# Design review: a minibinder for a hemerythrin domain-containing protein

The binder covers a largely helical surface of a hemerythrin domain-containing protein from a Fulvivirga species. The site combines several arginines, a hydrophobic patch of leucine and phenylalanine, and a neighbouring loop. All structures and binding effects described here are computed, and none has been measured.

Target sequence: MRRHPSLIPLSRFHRSILFVALMVKKNAPAIQGYPTLLEDKTAYAFDFYNEKLKKHFEVEQQILFPQIAGKDQALDELIREMVQERVHLDNLFMKLQSRNVSEKQLNHLGNTLEKHIRKEERIFFQKIQQVFTSEELDQLKL

Starting binder, 65 residues: MIEKLKRIEKVFPDDDDSEKDIKKKLEKKAKEILKKSNAKSISVQFIVIGYPDGGPKTYTVDLKK

The predicted pose of the binder on its target:
Amino acid sequence: MRRHPSLIPLSRFHRSILFVALMVKKNAPAIQGYPTLLEDKTAYAFDFYNEKLKKHFEVEQQILFPQIAGKDQALDELIREMVQERVHLDNLFMKLQSRNVSEKQLNHLGNTLEKHIRKEERIFFQKIQQVFTSEELDQLKL
Amino acid sequence: MIEKLKRIEKVFPDDDDSEKDIKKKLEKKAKEILKKSNAKSISVQFIVIGYPDGGPKTYTVDLKK
């Protein structure tokens, strides 16, 4: 199913999130200008969280979710699951503030972040597009 | 002059790109990088991240001037 135009800006940013998730995992590719050492990856992940990811989650939870809630019971359950997973992700990211994290911890964060975003794209956004008509989605304010 | 330039690049394809469209765009991008460099050849590993599938896929493009 093709992504509805109103959701495309969010999906485009999800690709940036998936790239960050890739780069902080064990065996991340060595790309010029991106971190390879554990401390550098930790700083990169924490800076991305504070500068961009938190705001993205806020837009979805405060602006998107209220506009789609209450219409479908299964979609409302997915909303609750997404919010709960983000509480967990916030905790994982906040542990990076100390800069004293293991490669295993950072890899776990990367895997957890990837799984969450893939669920958002493959399950959650797909369900939104199944529950709402294209015309209803045209009216989303993001 | 460098004999061979090696690069790893990330790419976000357009929403309706087919795999054939993606490969054409990667070759074009590799040509642009090589043309602007002082190298005789280039090998670019492209990490392609698309939606809704979302998984990174890797393509390698090798070119000579």

The binder presents two strands and a loop. On its first strand, Ile8, Lys10 and Phe12 lie against target Ile31, Phe19 and Arg15, respectively. On the second, Ile47 meets target Pro29 and Ile31, while Ile49 covers target Arg15, Leu18 and Phe19. The following binder loop carries Tyr51 and Asp53 toward the target's arginines.

## Gly54 to Glu

Binder Gly54 sits in that loop and only grazes target Leu18 and Arg118. As long as Gly54 to Glu is included, the binder is predicted to outbind the starting design by a wide margin, and this mutant becomes the running best.

Glu54 has no lasting target contact. Elsewhere, binder Arg7 gains packing on target Gln32 and binder Ile8 on target Pro29 and Ala30, while binder Ile49 leaves target Leu18. Replacing glycine may restrict the loop, and a negative charge may suit the nearby arginines, but no direct contact explains the gain.

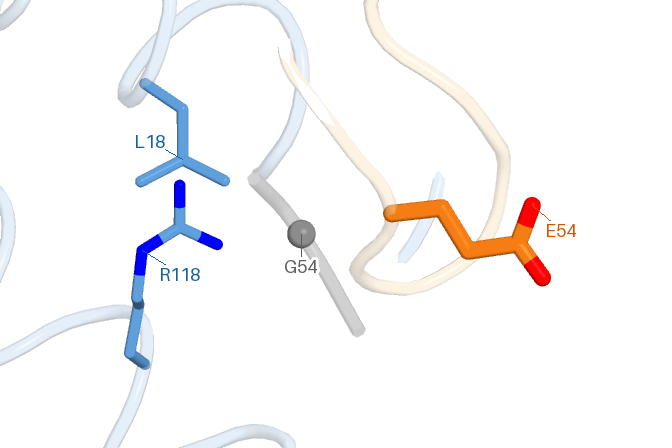
Gly54 to Glu, with the old residue in gray, the new side chain in orange, and target Leu18 and Arg118 in blue. Throughout, dashed lines are the polar contacts of just the one model drawn; some don't hold up in repeat predictions, and the text doesn't count them.

## Tyr51 to Val

In the running best, binder loop residue Tyr51 spreads across target Ile8, Ser11, Arg12 and Arg15. When it comes to Tyr51 to Val, predicted binding gets worse, so tyrosine stays.

Valine touches target Ser11, Arg15 and Glu121, and the backbone of binder Gly50 gains a hydrogen bond to target Arg118. However, the packing that arrived with Glu54 disappears. A short, branched side chain probably cannot cover the surface that the ring does.

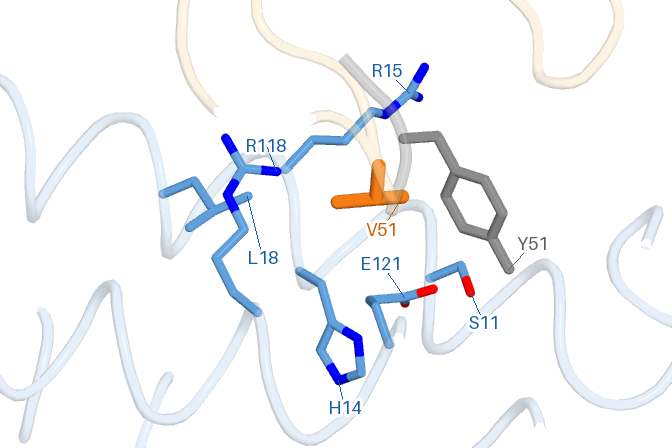
Tyr51 to Val near target Ser11, Arg15, Arg118 and Glu121, with the old binder laid onto the new pose.

## Glu9 to Gly and Lys10 to Arg

On the first strand, binder Glu9 brushes target Ile31 and Gln32, while binder Lys10 rests on target Phe19 and hydrogen-bonds to target Tyr34. Following these substitutions, the complex is predicted to be much less stable, and neither is kept.

The mutant cannot be placed reliably on the target. Glycine may loosen the strand, and arginine's broad tip may fit poorly at Tyr34, but their effects cannot be separated.

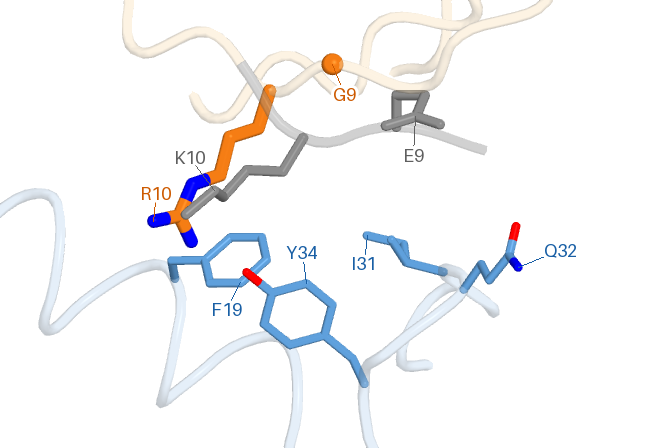
Glu9 to Gly and Lys10 to Arg, with target Phe19, Ile31, Gln32 and Tyr34.

## Glu9 to Ala

Here binder Glu9, with its light touch on target Ile31 and Gln32, changes alone. Relative to the running best, alanine is expected to be detrimental to binding, and Glu9 remains.

Ala9 still grazes target Ile31, but its neighbours lose contacts. Binder Arg7 leaves target Gln32, and binder Ile8 loses both its packing on target Ala30 and its backbone-to-backbone hydrogen bond with Gln32. Glu9 may therefore help position the strand despite touching little itself.

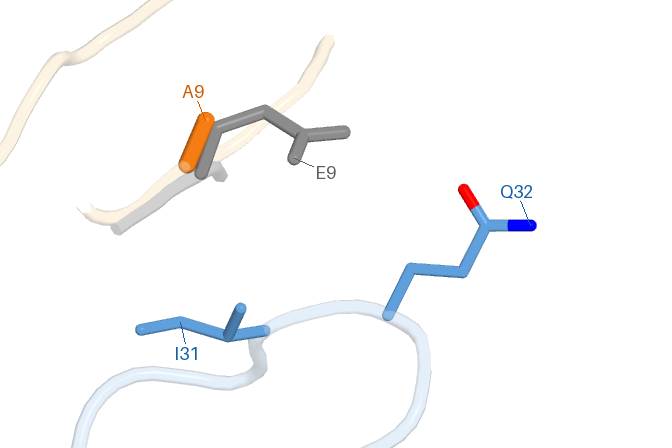
Glu9 to Ala beside target Ile31 and Gln32.

## Glu9 to Arg and Asp53 to Ser

Binder Glu9 borders the target loop, while binder Asp53 forms salt bridges with target Arg118 and Arg122 and lies against Glu121 and Arg122. As long as this pair of substitutions is included, the binder is predicted to fall far short of the running best, so both are dropped.

No dependable pose emerges. Both changes make the binder more positive, which may be unfavourable against an arginine-rich surface, though neither is isolated.

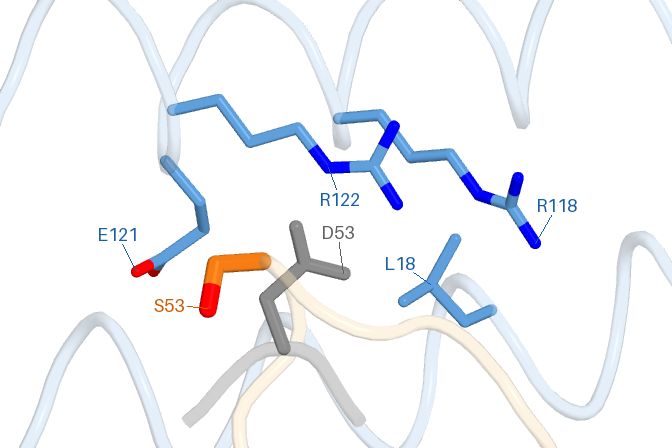
Asp53 to Ser with target Leu18, Arg118, Glu121 and Arg122.

## Ile49 to Pro

Binder Ile49, on the second strand, presses against target Arg15 and Phe19. When it comes to proline here, modelled binding gets much worse, and isoleucine is retained.

The binder's placement becomes uncertain. Proline lacks a backbone amide hydrogen and constrains the chain, so it probably distorts the strand as well as removing a good hydrophobic contact.

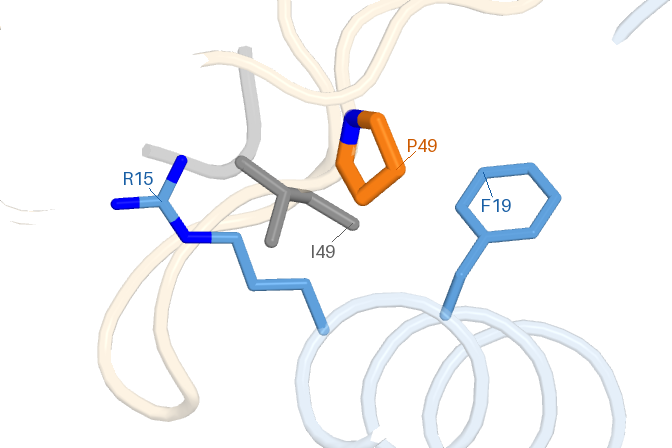
Ile49 to Pro beside target Arg15 and Phe19.

## Asp15 to Tyr and Glu54 to Gly

Binder Asp15, in the loop after the first strand, forms a salt bridge with target Arg12, whereas binder Glu54 has no steady partner. Following both substitutions, the computed complex is much less stable, and the running best stands.

Tyr15 lies against target Arg3 and Ile8 and hydrogen-bonds to the Arg3 backbone. Gly54 skims target Leu18, Arg118 and Arg122, and binder Pro56 meets target Leu22. The first-strand packing gained with Glu54 vanishes, suggesting that the reversion contributes, although the lost salt bridge may also matter.

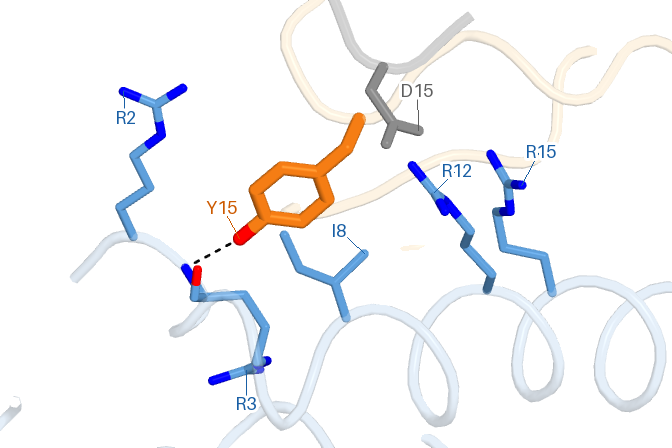
Asp15 to Tyr with target Arg2, Arg3, Ile8, Arg12 and Arg15.

## Arg7 to Lys

Binder Arg7, on the first strand, lies against target Gln32. Relative to the running best, lysine is predicted to be strongly detrimental to binding and is not adopted.

Lys7 hardly reaches Gln32, and binder Ile8 loses its backbone hydrogen bond with that residue. A new salt bridge from binder Asp16 to target Arg2 does not compensate. Since the charge is unchanged, the shape of the side chain's tip probably matters more.

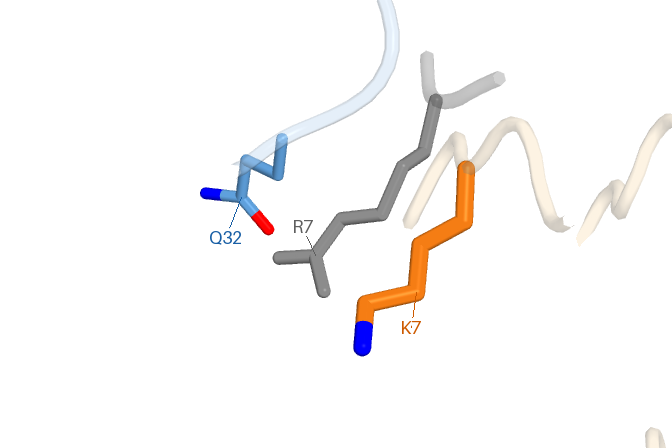
Arg7 to Lys beside target Gln32.

## Phe12 to Val and Asp53 to Leu

Binder Phe12 covers target Arg15, Ser16 and Phe19, and binder Asp53 pairs with target Arg118 and Arg122. With both substitutions included, the binder is expected to underperform the running best severely, so neither goes forward.

There is no trustworthy pose to inspect. Valine may leave a gap where the ring covered the target helix, but the part played by Leu53 is unknown.

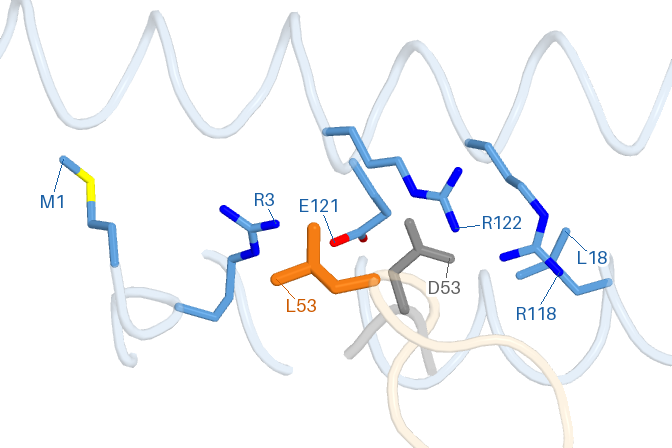
Asp53 to Leu with target residues including Arg118, Glu121 and Arg122.

## Arg7 to Gln

Binder Arg7, the partner of target Gln32, now loses its charge. When it comes to Arg7 to Gln, predicted binding stays about where it was, and the running best keeps arginine.

Gln7 preserves the packing on Gln32. Together with the lysine result, this suggests that positive charge is dispensable here and that a flat, polar end group, shared by arginine and glutamine, suits the contact.

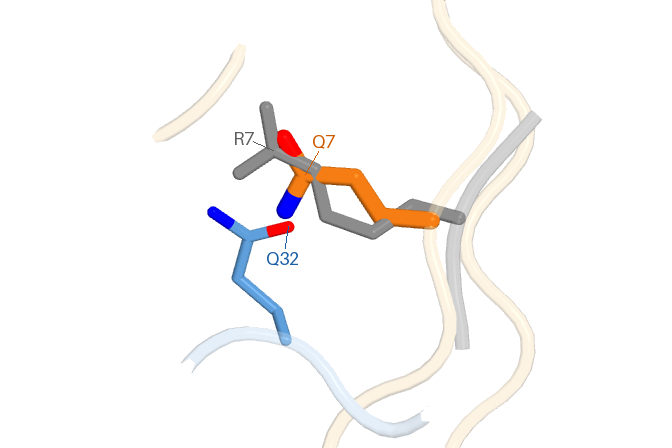
Arg7 to Gln beside target Gln32.

## Tyr51 to Phe and Asp53 to Tyr

Binder Tyr51 contacts target Ile8, Ser11, Arg12 and Arg15, while binder Asp53 bridges to target Arg118 and Arg122. Following these loop substitutions, the modelled complex is far less stable, and both are discarded.

Phe51 rests on target Glu121 instead, and Tyr53 only skims target Arg118. Binder Ile8 also loses its packing on target Pro29 and its backbone bond with target Gln32. The missing hydroxyl, the bulky new ring or both may shift the binder.

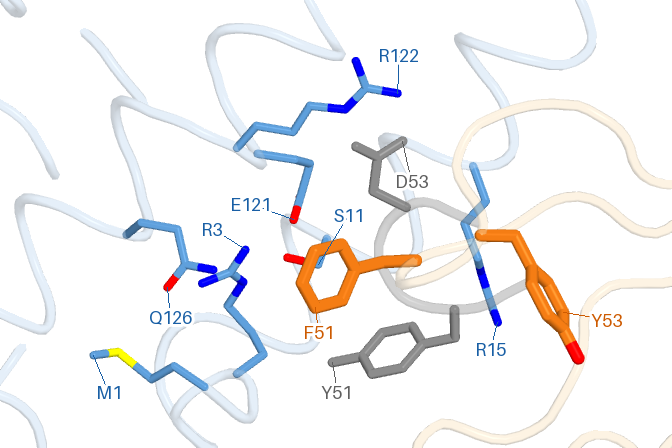
Tyr51 to Phe and Asp53 to Tyr, with target residues including Ser11, Arg15, Glu121 and Arg122.

## Lys10 to Glu

Binder Lys10 lies along target Phe19 and hydrogen-bonds to target Tyr34. Relative to the running best, glutamate is expected to be highly detrimental to binding, so lysine stays.

The mutant has no well-defined pose. Glutamate is shorter and oppositely charged, and probably cannot reproduce lysine's long hydrocarbon stem and donor tip. Added negative charge apparently does not help everywhere on this arginine-rich site.

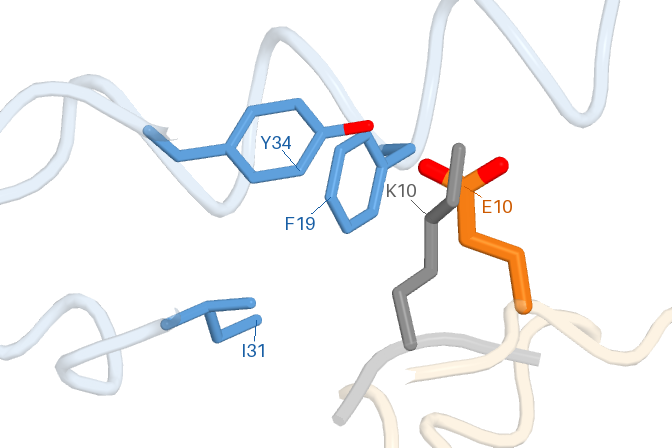
Lys10 to Glu with target Phe19, Ile31 and Tyr34.

## Arg7 to His and Lys10 to Glu

Binder Arg7 contacts target Gln32, and binder Lys10 contacts target Phe19 and Tyr34. As long as both substitutions are present, predicted binding lags far behind the running best, which is unchanged.

The pose is again unresolved. Glu10 causes a large predicted loss alone, so this mutant reveals little about histidine at position 7.

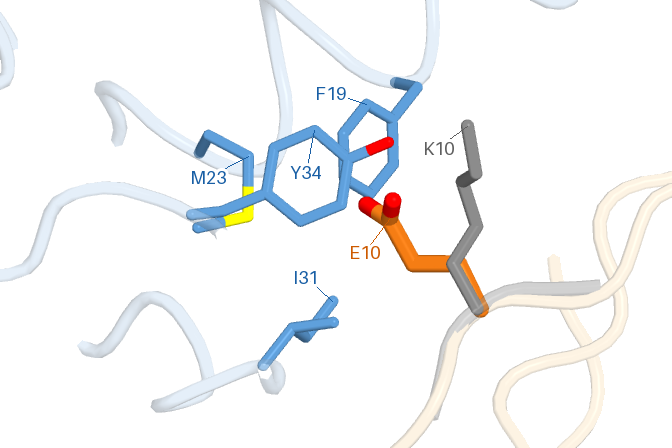
Lys10 to Glu near target Phe19, Met23, Ile31 and Tyr34, with the mutant laid onto the earlier design's pose.

## Lys10 to Ser

Binder Lys10, which spans target Phe19 and Tyr34, becomes small and neutral. When it comes to serine, computed binding gets worse, and Lys10 is retained.

Ser10 touches target Phe19 and Ile31 but lacks the Tyr34 hydrogen bond. Binder Pro52 gains target Ser11, while binder Ile8, Phe12 and Asp53 lose packing on target Pro29, Ser16 and Arg122, respectively. Serine is probably too short to replace lysine, though it is predicted to be less disruptive than glutamate.

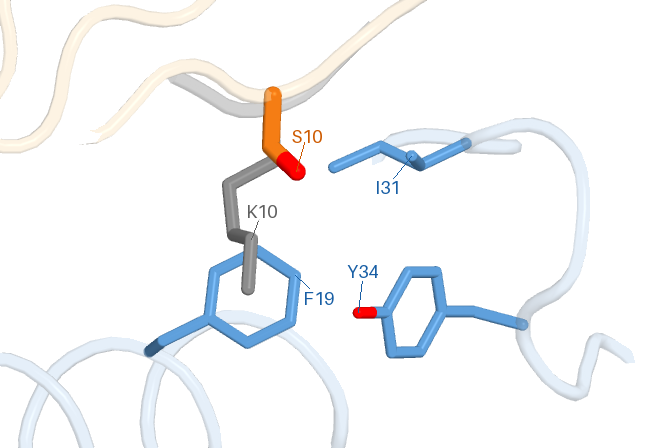
Lys10 to Ser with target Phe19, Ile31 and Tyr34.

## Gly50 to Glu

Binder Gly50 follows the second strand and makes slight contact with target Arg15. Following Gly50 to Glu, the complex is predicted to be much less stable, so glycine stays.

Glu50 likewise only brushes Arg15. Binder Arg7 trades its packing on target Gln32 for a hydrogen bond, and binder Ile8 loses target Ala30 and the backbone bond with Gln32. Glycine may permit a loop conformation that keeps the strands seated.

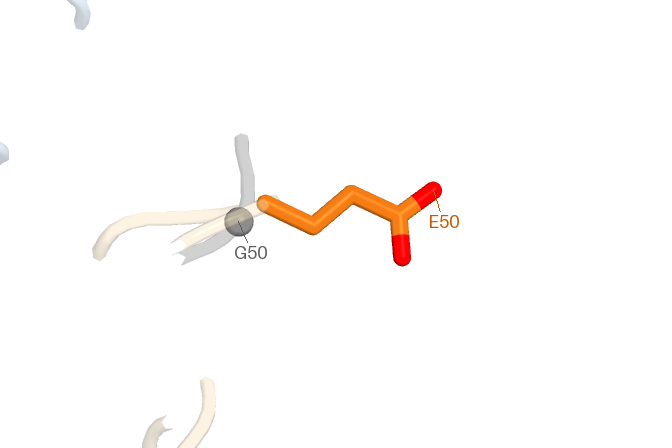
Gly50 to Glu, with no target residue close enough to be drawn.

## Phe12 to Met and Pro52 to Lys

Binder Phe12 sits on target Arg15, Ser16 and Phe19, while binder loop residue Pro52 grazes target Arg3, Ser11, Arg15 and Glu121. Relative to the running best, this pair is predicted to be very detrimental to binding and is set aside.

No reliable pose is found. Flexible methionine may replace the ring poorly, or lysine may loosen the loop and repel nearby arginines.

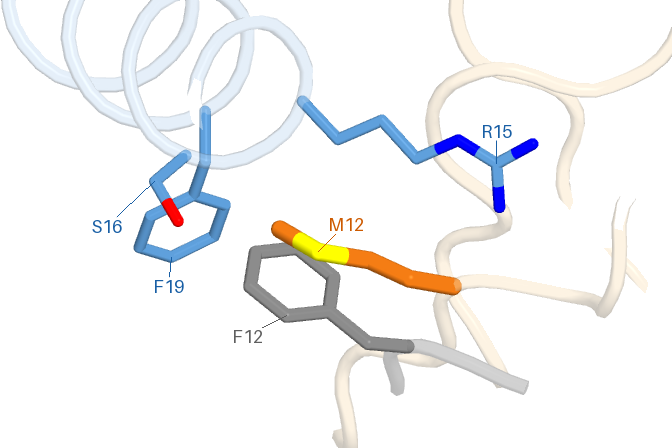
Phe12 to Met with target Arg15, Ser16 and Phe19.

## Pro13 to Ala and Asp53 to Ile

Binder Pro13, on the first strand, hydrogen-bonds through its backbone to target Arg15, and binder Asp53 forms salt bridges with target Arg118 and Arg122. As long as both substitutions are included, the binder is predicted to outbind the running best. This mutant takes its place, carrying Ala13, Ile53 and Glu54.

Ala13 hardly touches Arg15, but binder Asp14 gains salt bridges with target Arg12 and Arg15. Binder Asp15 exchanges its Arg12 salt bridge for a hydrogen bond to the backbone of target Arg3. Ile53 engages Arg118 and Arg122 through its backbone. Removing proline may let the acidic loop settle differently, but neither substitution can be credited alone.

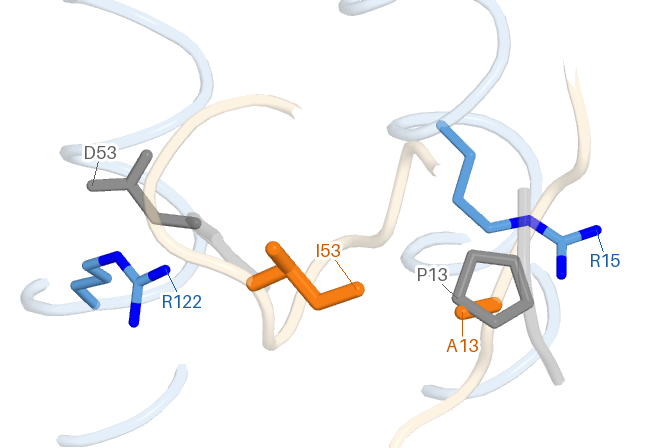
Pro13 to Ala and Asp53 to Ile near target Arg15 and Arg122, with the old binder laid onto the new pose.

## Arg7 to Ile and Lys10 to Asn

In the new running best, binder Arg7 still meets target Gln32, and binder Lys10 still reaches target Phe19 and Tyr34. When it comes to this pair, predicted binding gets much worse, and neither is kept.

The binder cannot be positioned with confidence. Asparagine may lack lysine's reach, consistent with the serine mutant, though Ile7 could also contribute.

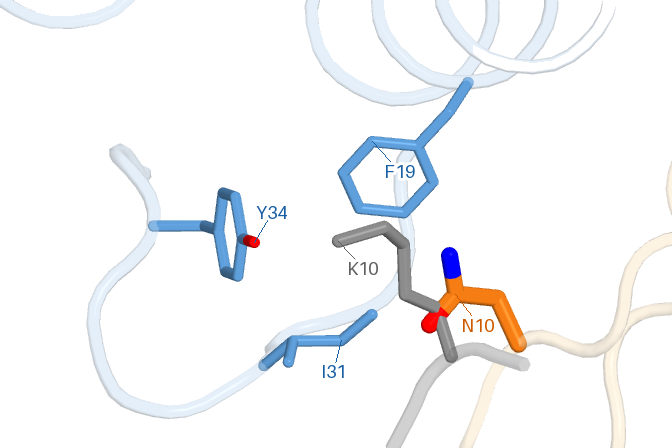
Lys10 to Asn with target Phe19, Ile31 and Tyr34.

## Ile8 to Tyr and Asp14 to His

Binder Ile8 rests on target Ile31, while binder Asp14 lies against target Arg12 and forms salt bridges with Arg12 and Arg15. Following these substitutions, the modelled complex is far less stable, and the running best stands.

The pose is too uncertain to read. Tyrosine may crowd the target loop, and histidine removes the charge that pairs with the arginines, so either could be responsible.

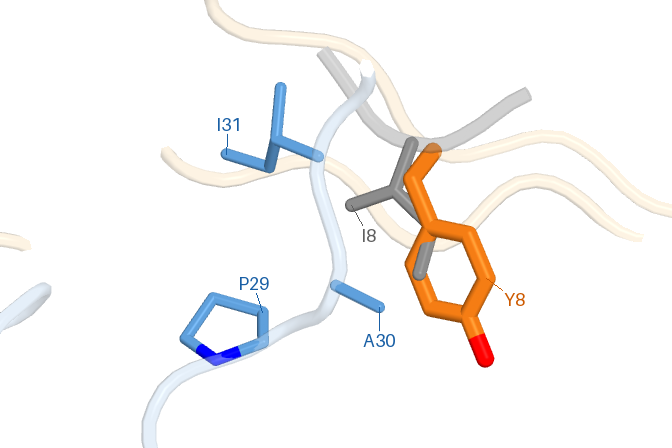
Ile8 to Tyr with target Pro29, Ala30 and Ile31.

## The final design: Pro13 to Ala, Asp53 to Ile and Gly54 to Glu

The best design overall carries these three substitutions. It is predicted to bind far better than the start, and its interface is modelled with confidence.

Final sequence: MIEKLKRIEKVFADDDDSEKDIKKKLEKKAKEILKKSNAKSISVQFIVIGYPIEGPKTYTVDLKK

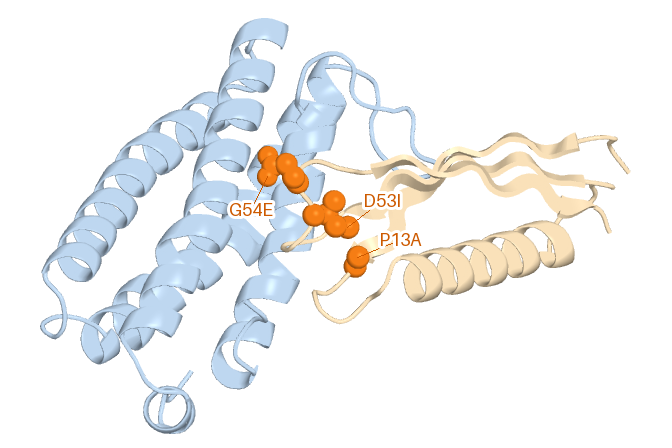
The whole final complex, with the target in pale blue, the binder in pale orange, and side chains that differ from the start as orange spheres.

## What this target wants from a binder

The predictions favor two intact strands with hydrophobic side chains facing the target: binder Ile8 and Ile47 at target Ile31 and Pro29, and binder Phe12 and Ile49 over target Arg15 and Phe19. They favor lysine at binder position 10, where it reaches both target Phe19 and Tyr34, and arginine or glutamine at position 7, against target Gln32.

Around the target's arginines, the favored design supplies oxygen atoms in specific places. The carboxylate of binder Asp14 meets target Arg12 and Arg15, while the backbone of binder Gly50, Pro52 and Ile53 engages target Arg118 and Arg122, so position 53 need not be acidic. The predictions also prefer tyrosine at binder position 51, against target Ser11 and Arg15, and glutamate at positions 9 and 54 despite their minimal contact.

They argue against proline at binder position 49, lysine at 7, glutamate at 10 or 50, and smaller side chains at 9, 10 or 51. The preferences at binder positions 8, 12, 13, 14, 52 and 53 are less certain because those residues change only in pairs, and the case for Ile47 rests on its modelled contacts alone.